How does a binder grip a surface where methionines and aromatic rings lie among charged side chains? This site on a TfoX/Sxy family protein from the Terrabacteria group presents such a mixture across its strands and loops, so a partner must cover nonpolar groups while leaving charges paired or solvated. All structures and changes in binding described here are computational predictions, not experimental observations.

Target sequence: MAYDELLAKRVQKTLAACGLEFIERKMFGGIAFMLNGNMCCGIIQDELVLRVGRETAREMIQDDHIRTMDFTGRPMHGFVMVEAEALMNNNSLFEWLEPAISFASSLPPK

Starting nanobody: QVQLVESGGGLVQAGGSLRLSCAASGFTLSSVTSGWYRQAPGKEREFVAAIAAGSDSTYYADSVKGRFTISRDNAKNTVYLQMNSLKPEDTAVYYCAVGSGPFVLEEELYPYWGQGTQVTVSS

Co-folded model of the target and the binder:
């Protein structure tokens, strides 16, 4: 399983344009973007994973393009996935990333 | 019902070895990401190692690379952590955890956890 490298470049450019220092972690066919040791977002295949925190995740899942992450019926709280169709526009990408950037920036460095 | 049961912990001298086991029921380990975490007294729980669903791909924390090996026996539905060259700083409760997807470093992405097994490394 591999991640969409063009989407990864878009994420890299967006984070850099925000003046953020980040580290990429590649694992098991996905890529994670870490801010100060905390996962901010990632990519699985062509979908964007956002770590936004529990409250924001509950709000965001009202959008038809966003779904929860879950395993055997248990939700992975604070994480959402954005489907590929919603990610077609660079301006749209920042709007998706902003809640994740805000949440990761609020966490203590690891 | 999903269950993870760790075993194999104990007291060992520095430089020694232990093998931890995590027996799973209620699901098939080859279809999930399996990981080991550990927590020393007074510290936050930290990632140790993970093995991918459906493959032999592994990922290790820097502090344990070259000393620890994660593996899976699909026939026994069990994941193992072989710990060699143990140091006093490896003293912790070790937890088995399972989840899905590739992001092994975030514990919120592991909805199921075992009860833990104590490993104590004496100097």
């Amino acid at each position: 399983m591999a991640y969409d490298e063009l989407l990864a470049k878009r994420v890299q450019k967006t984070l850099a344009a925000c003046g953020l220092e980040f580290i990429e972690r590649k694992m098991f066919g996905g890529i994670a973007f870490m801010l100060n040791g905390n996962m901010c977002c990632g990519i699985i295949q062509d979908e964007l994973v956002l770590r936004v925190g529990r409250e924001t995740a509950r709000e965001m899942i009202q959008d038809d393009h966003i779904r929860t992450m879950d395993f055997t019926g248990r939700p992975m709280h604070g994480f959402v996935m954005v489907e590929a169709e919603a990610l077609m526009n660079n301006n749209s990408l920042f709007e998706w990333l902003e809640p994740a950037i805000s949440f990761a920036s609020s966490l203590p460095p690891k | 019902q999903v269950q993870l049961v760790e075993s194999g912990g104990g007291l060992v001298q520095a430089g020694g070895s232990l093998r931890l086991s995590c027996a799973a029921s209620g699901f098939t380990l080859s279809s999930v990401t399996s990981g080991w975490y550990r927590q020393a007294p007074g510290k936050e729980r930290e990632f140790v190692a993970a093995i991918a669903a459906g493959s032999d791909s592994t990922y290790y924390a820097d502090s344990v690379k070259g000393r620890f090996t994660i593996s899976r026996d699909n026939a026994k539905n069990t994941v193992y952590l072989q710990m060699n060259s143990l140091k006093p700083e490896d003293t912790a409760v070790y937890y088995c955890a399972v989840g899905s997807g590739p992001f092994v470093l975030e514990e919120e992405l592991y909805p199921y956890w075992g009860q833990g097994t104590q490993v104590t490394v004496s100097s």

Numbering runs sequentially along each chain, not by an antibody scheme. Initially, the binder's CDR2 surrounds target Phe28, while CDR3 covers the strands and the loop bearing target Phe71. Each mutant is made from, and compared with, the best binder so far, called the incumbent.

## Lysine at 99

The edit p.Gly99Lys replaces a CDR3 glycine that only grazes target Phe71. Computed binding goes down sharply. The mutant cannot be placed reliably on the target, so contacts offer no explanation, though a long, charged side chain may be hard to accommodate.

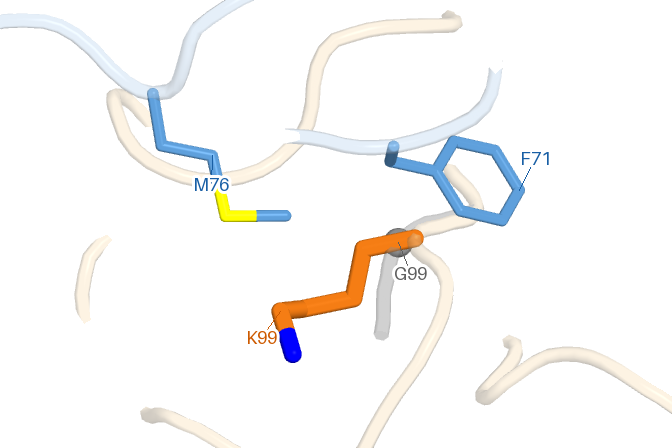
The edit p.Gly99Lys is overlaid on the earlier pose, with the old side chain gray, the new orange, and target Phe71 and Met76 blue. Throughout, dashed lines are the polar contacts of just the one model drawn; some don't hold up in repeat predictions, and the text doesn't count them.

## Asparagine at 57

In CDR2, p.Ser57Asn alters a serine lying against target Phe28. The predicted effect is neutral, and serine stays. Asparagine meets the same ring, suggesting that either small polar residue serves.

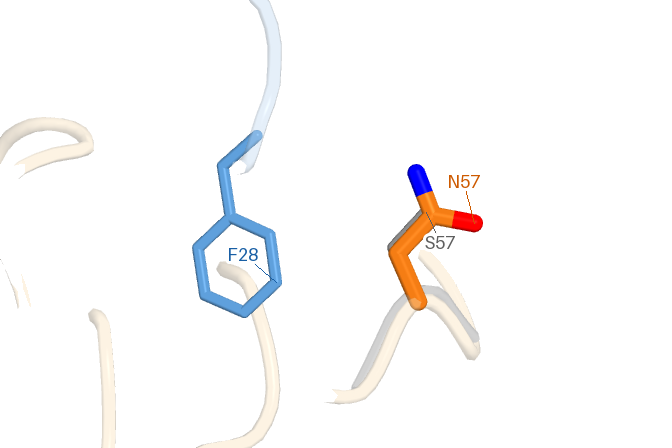
The edit p.Ser57Asn is shown beside target Phe28.

## Threonine at 101

The edit p.Gly101Thr adds a side chain at a CDR3 position with no persistent target contact. Predicted binding is much stronger, and this mutant becomes the incumbent. Thr101 rests on target Ile44, binder Phe103 reaches target Gly30, and binder Tyr112 gains a hydrogen bond to the target Thr72 backbone. The branched side chain probably adds packing and may stiffen the loop.

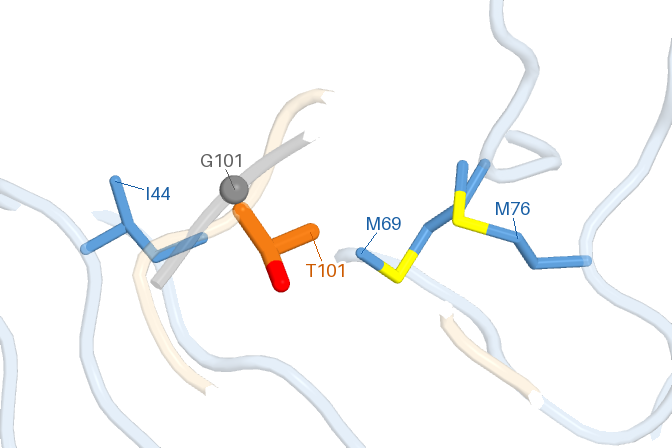
Target Ile44, Met69 and Met76 appear with p.Gly101Thr.

## Leucine at 104

With p.Val104Leu, a CDR3 valine touching target Met27 and Phe28 grows by one carbon. The mutant scores far below the incumbent. Leucine has the same partners, so its extra bulk may simply crowd them.

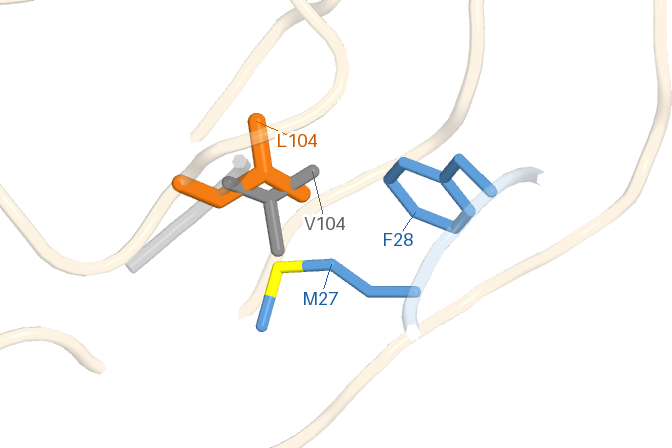
The edit p.Val104Leu is drawn with target Met27 and Phe28.

## Positions 52 and 100

Here p.Ala52Leu enlarges a CDR2 contact with target Phe28, and p.Ser100Arg a CDR3 contact with target Phe71. The pair is expected to reduce affinity greatly. Both residues keep their partners, but target Phe28 loses binder Thr33, Ala50 and Ser57 while gaining Ser55. Leucine may displace the ring, although arginine could also be responsible.

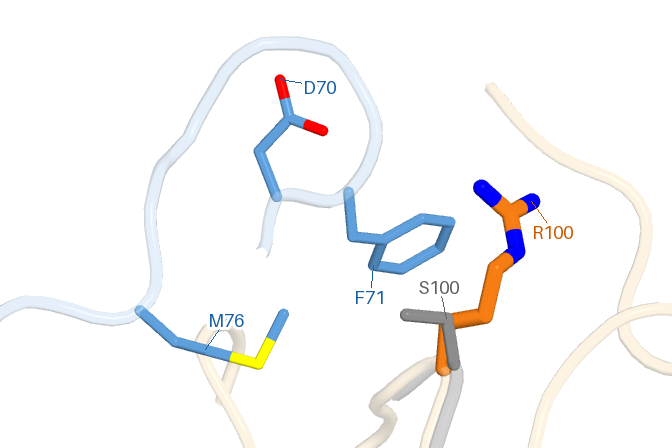
Target Asp70, Phe71 and Met76 accompany p.Ser100Arg.

## Positions 57 and 102

This mutant combines p.Ser57Phe, beside target Phe28, with p.Pro102Ile, at a CDR3 proline contacting target Phe28, Gly30 and Ile44. The predicted effect is strongly negative, and no dependable binding geometry emerges. Losing proline's backbone constraint or crowding CDR2 could each account for this.

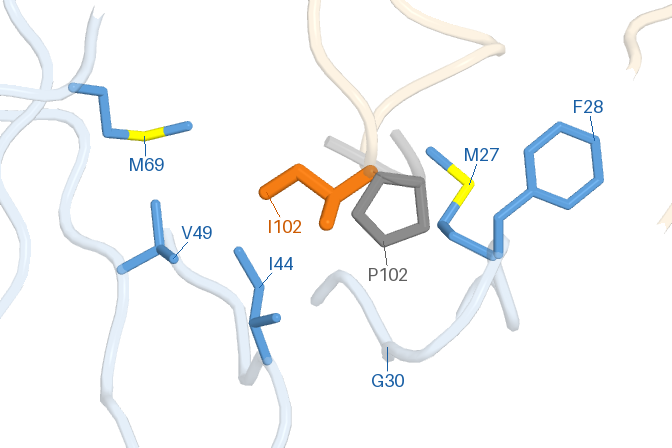
The edit p.Pro102Ile appears among target residues including Phe28, Gly30 and Ile44.

## Threonine at 105

The edit p.Leu105Thr shortens a CDR3 leucine lying on target Arg25 and Met27. Computed binding holds level, and leucine is retained. Threonine still touches Met27 and hydrogen-bonds to Arg25, which also gains a salt bridge with binder Glu106. These polar interactions may offset the lost hydrophobic surface.

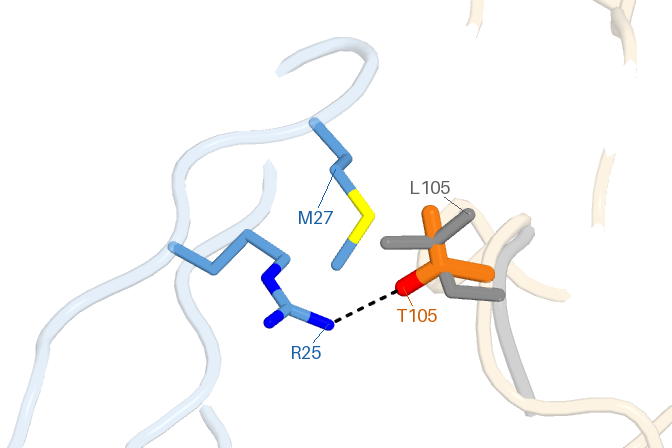
Target Arg25 and Met27 are shown with p.Leu105Thr.

## Arginine at 59

In CDR2, p.Tyr59Arg removes a ring that covers target Met27 and Phe28. Predicted binding is much weaker. Arginine still meets Phe28 and hydrogen-bonds to the target Lys26 backbone, but a flexible cation seems a poor replacement for a broad aromatic face.

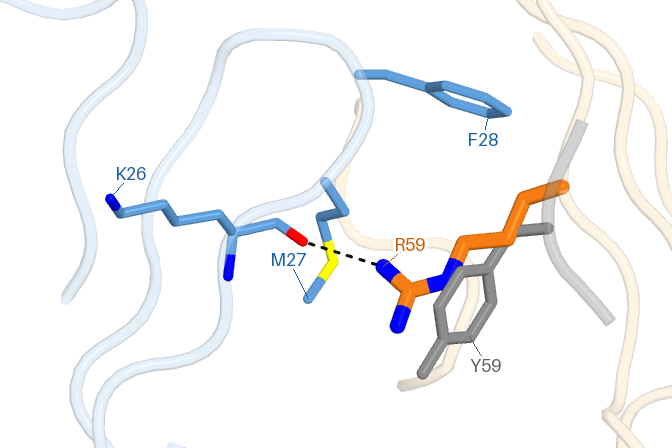
The edit p.Tyr59Arg is seen with target Lys26, Met27 and Phe28.

## Phenylalanine at 112

The edit p.Tyr112Phe removes the hydroxyl from a CDR3 tyrosine that contacts target Phe71, Thr72 and Arg74 and hydrogen-bonds to Thr72. The mutant scores about level with the incumbent, which stands. Phenylalanine preserves the packing without the hydrogen bonds, implying that they add little.

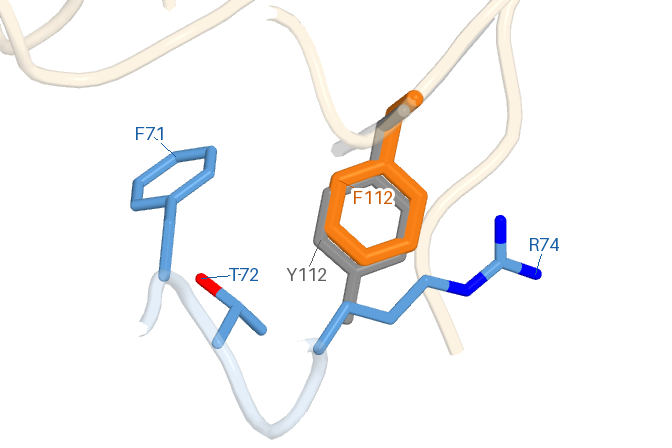
Target Phe71, Thr72 and Arg74 appear with p.Tyr112Phe.

## Asparagine at 112

At the same tyrosine, p.Tyr112Asn offers that target loop a small amide. Computed binding goes down steeply. Asparagine reaches only target Phe71, and binder Pro111 loses its backbone hydrogen bond to target Arg74. Taken with the phenylalanine mutant, this points to the ring as the important feature.

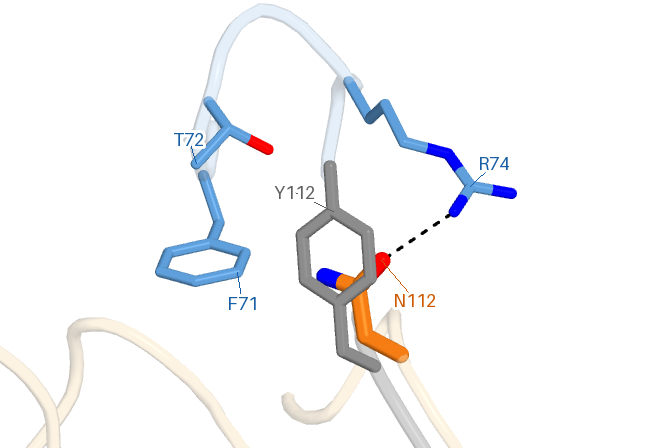
The edit p.Tyr112Asn is drawn with target Phe71, Thr72 and Arg74.

## Positions 101 and 106

The reversion p.Thr101Gly removes the side chain on target Ile44, while p.Glu106Asp shortens a CDR3 glutamate touching target Met39. Together they are expected to reduce affinity markedly, and the binder's placement becomes uncertain. Undoing the threonine gain may be enough to explain this, leaving the effect of aspartate unknown.

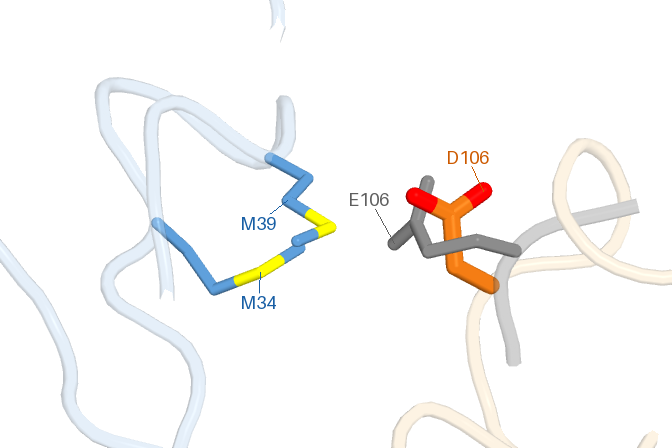
Target Met34 and Met39 accompany p.Glu106Asp.

## Alanine at 104

The edit p.Val104Ala trims the valine against target Met27 and Phe28. The predicted effect is positive, and alanine joins Thr101 in the incumbent. Ala104 touches only Phe28, while binder Glu108 now meets target Phe79. Given the leucine result, space here appears tight, and a methyl group may let the loop settle.

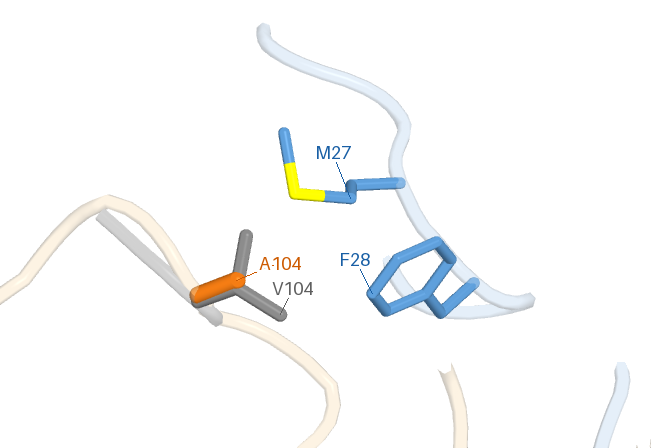
The edit p.Val104Ala is shown with target Met27 and Phe28.

## Positions 55 and 99

The edits p.Ser55Gly in CDR2 and p.Gly99Asn in CDR3 change residues that lack lasting target contacts. This mutant scores above the incumbent, and both edits are carried forward. Gly55 remains out of contact, Asn99 brushes target Met76, and binder Glu108 gains packing against target Arg51. These small changes explain little; loop shape may matter, and neither edit can be credited alone.

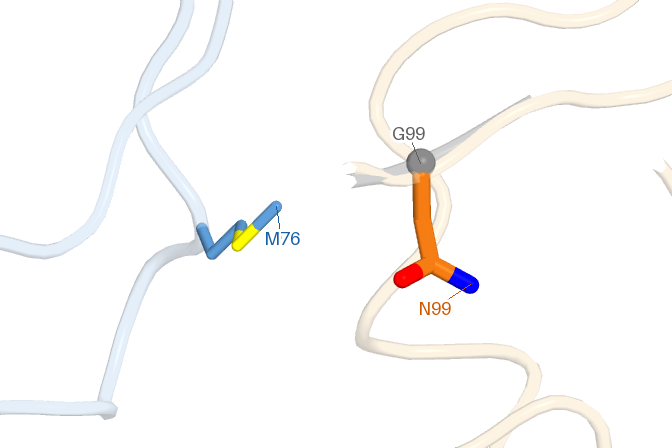
Target Met76 is drawn with p.Gly99Asn.

## Positions 57 and 109

Here p.Ser57Gln lengthens the serine by target Phe28, and p.Leu109Ser replaces a CDR3 leucine on target Met76 and Phe79. Predicted binding is far weaker. Gln57 keeps its contact and hydrogen-bonds to the Phe28 backbone, whereas Ser109 scarcely reaches its partners. Lost hydrophobic cover at 109 is the likelier cause, though the edits are not separated.

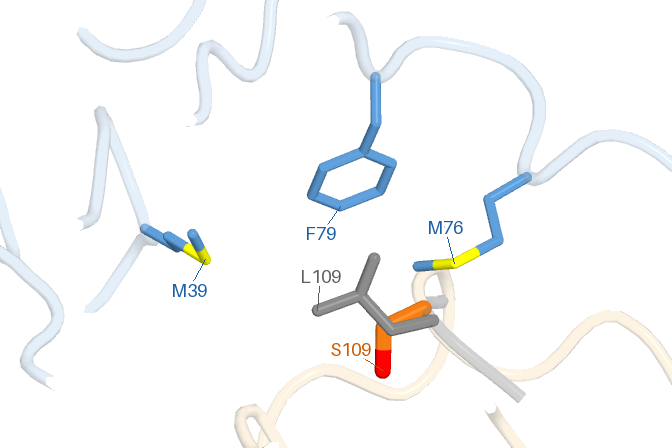
The edit p.Leu109Ser appears with target Met39, Met76 and Phe79.

## Glycine at 52

The edit p.Ala52Gly deletes a methyl group resting on target Phe28. Expected affinity is essentially unchanged, so alanine remains. Glycine hardly meets the ring, which also loses binder Tyr59 and Ala104. New bonds from binder Glu106 to target Arg51 and the target Met39 backbone may compensate.

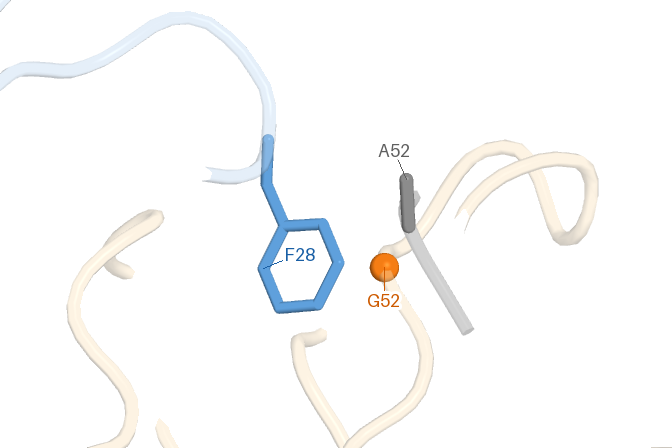
Target Phe28 is shown with p.Ala52Gly.

## Isoleucine at 109

With p.Leu109Ile, the side chain on target Met76 and Phe79 becomes its isomer. The predicted effect is negligible, and leucine is kept. Isoleucine holds Phe79 but not Met76, suggesting that nonpolar bulk matters more than exact branching.

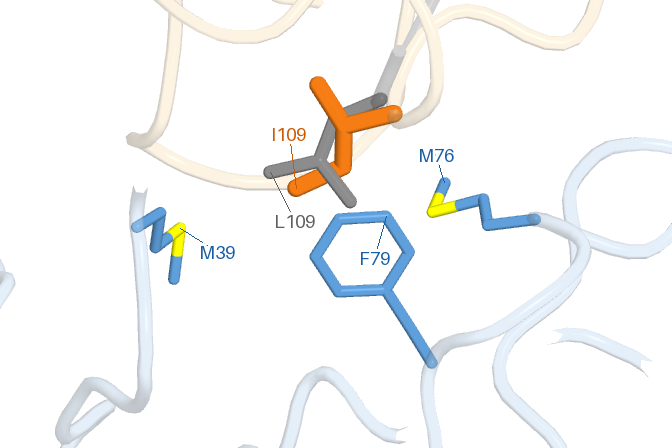
Target Met39, Met76 and Phe79 accompany p.Leu109Ile.

## Positions 50 and 103

The edit p.Ala50Asp alters a CDR2 contact with target Phe28, while p.Phe103His changes the CDR3 ring spanning target Gly30, Ile31, Ala32, Met39, Gly42 and Ile44. Computed binding goes down heavily, with no trustworthy model of the complex. Both edits put polar groups against nonpolar surface, where either could pay a cost for shedding water.

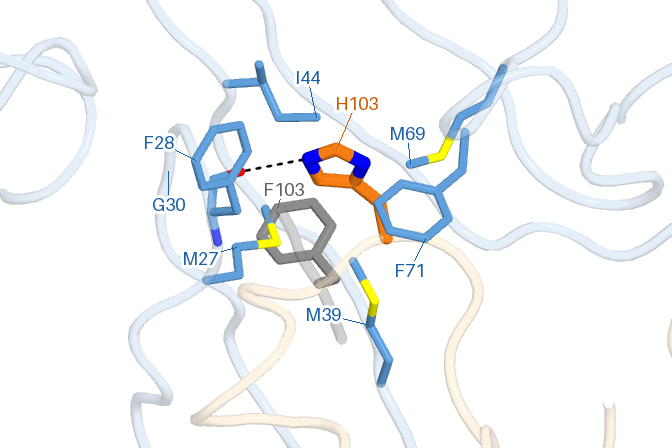
The edit p.Phe103His is drawn among target residues including Gly30, Met39 and Ile44.

## Positions 99 and 112

This mutant pairs p.Asn99His, at the slight contact with target Met76, with p.Tyr112Lys, at the tyrosine engaging target Phe71, Thr72 and Arg74. It scores far below the incumbent, and its orientation is unresolved. Loss of the ring is a plausible cause, as with p.Tyr112Asn, but histidine may contribute.

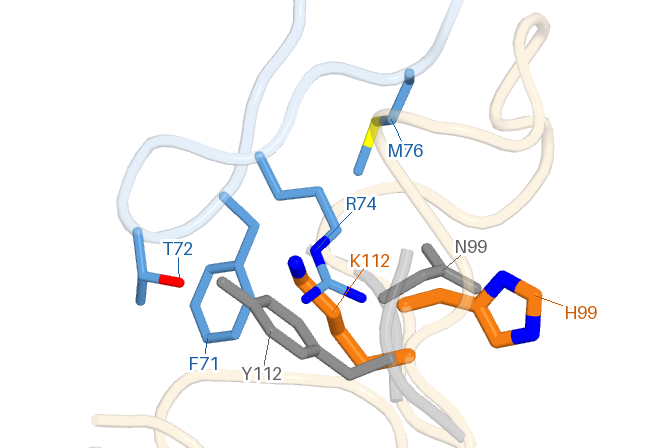
The edits p.Tyr112Lys and p.Asn99His are overlaid on the earlier pose with target Phe71, Thr72, Arg74 and Met76.

## What the predictions favor

The best design carries p.Ser55Gly, p.Gly99Asn, p.Gly101Thr and p.Val104Ala, a set expected to enhance affinity greatly over the start.

Final sequence: QVQLVESGGGLVQAGGSLRLSCAASGFTLSSVTSGWYRQAPGKEREFVAAIAAGGDSTYYADSVKGRFTISRDNAKNTVYLQMNSLKPEDTAVYYCAVNSTPFALEEELYPYWGQGTQVTVSS

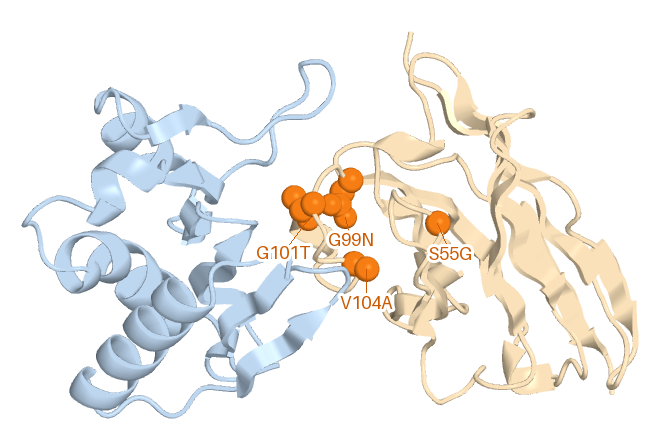
The final complex shows the target pale blue and the binder pale orange, with side chains that differ from the start as orange spheres.

The predictions favor a largely nonpolar CDR3 over the target's strands, with binder Pro102 and Phe103 at the centre and threonine rather than glycine at 101, against target Ile44. Around target Phe28, they favor the binder's aromatic Tyr59 and a small residue at 104, with 50, 52 and 57 probably best kept compact. Binder position 112 needs a ring, tyrosine or phenylalanine, against target Phe71 and Arg74, and 109 suits leucine or isoleucine against target Phe79.

Polarity is accommodated near the target's charges: binder 105 accepts threonine, binder Glu106 pairs with target Arg25, and binder Glu108 with target Arg51 and Lys110, although neither glutamate is tested alone. The predictions argue against lysine at 99, arginine at 59, added bulk at 104 and loss of the ring at 112, and, less certainly because the edits come in pairs, against polar replacements at 50, 103 and 109.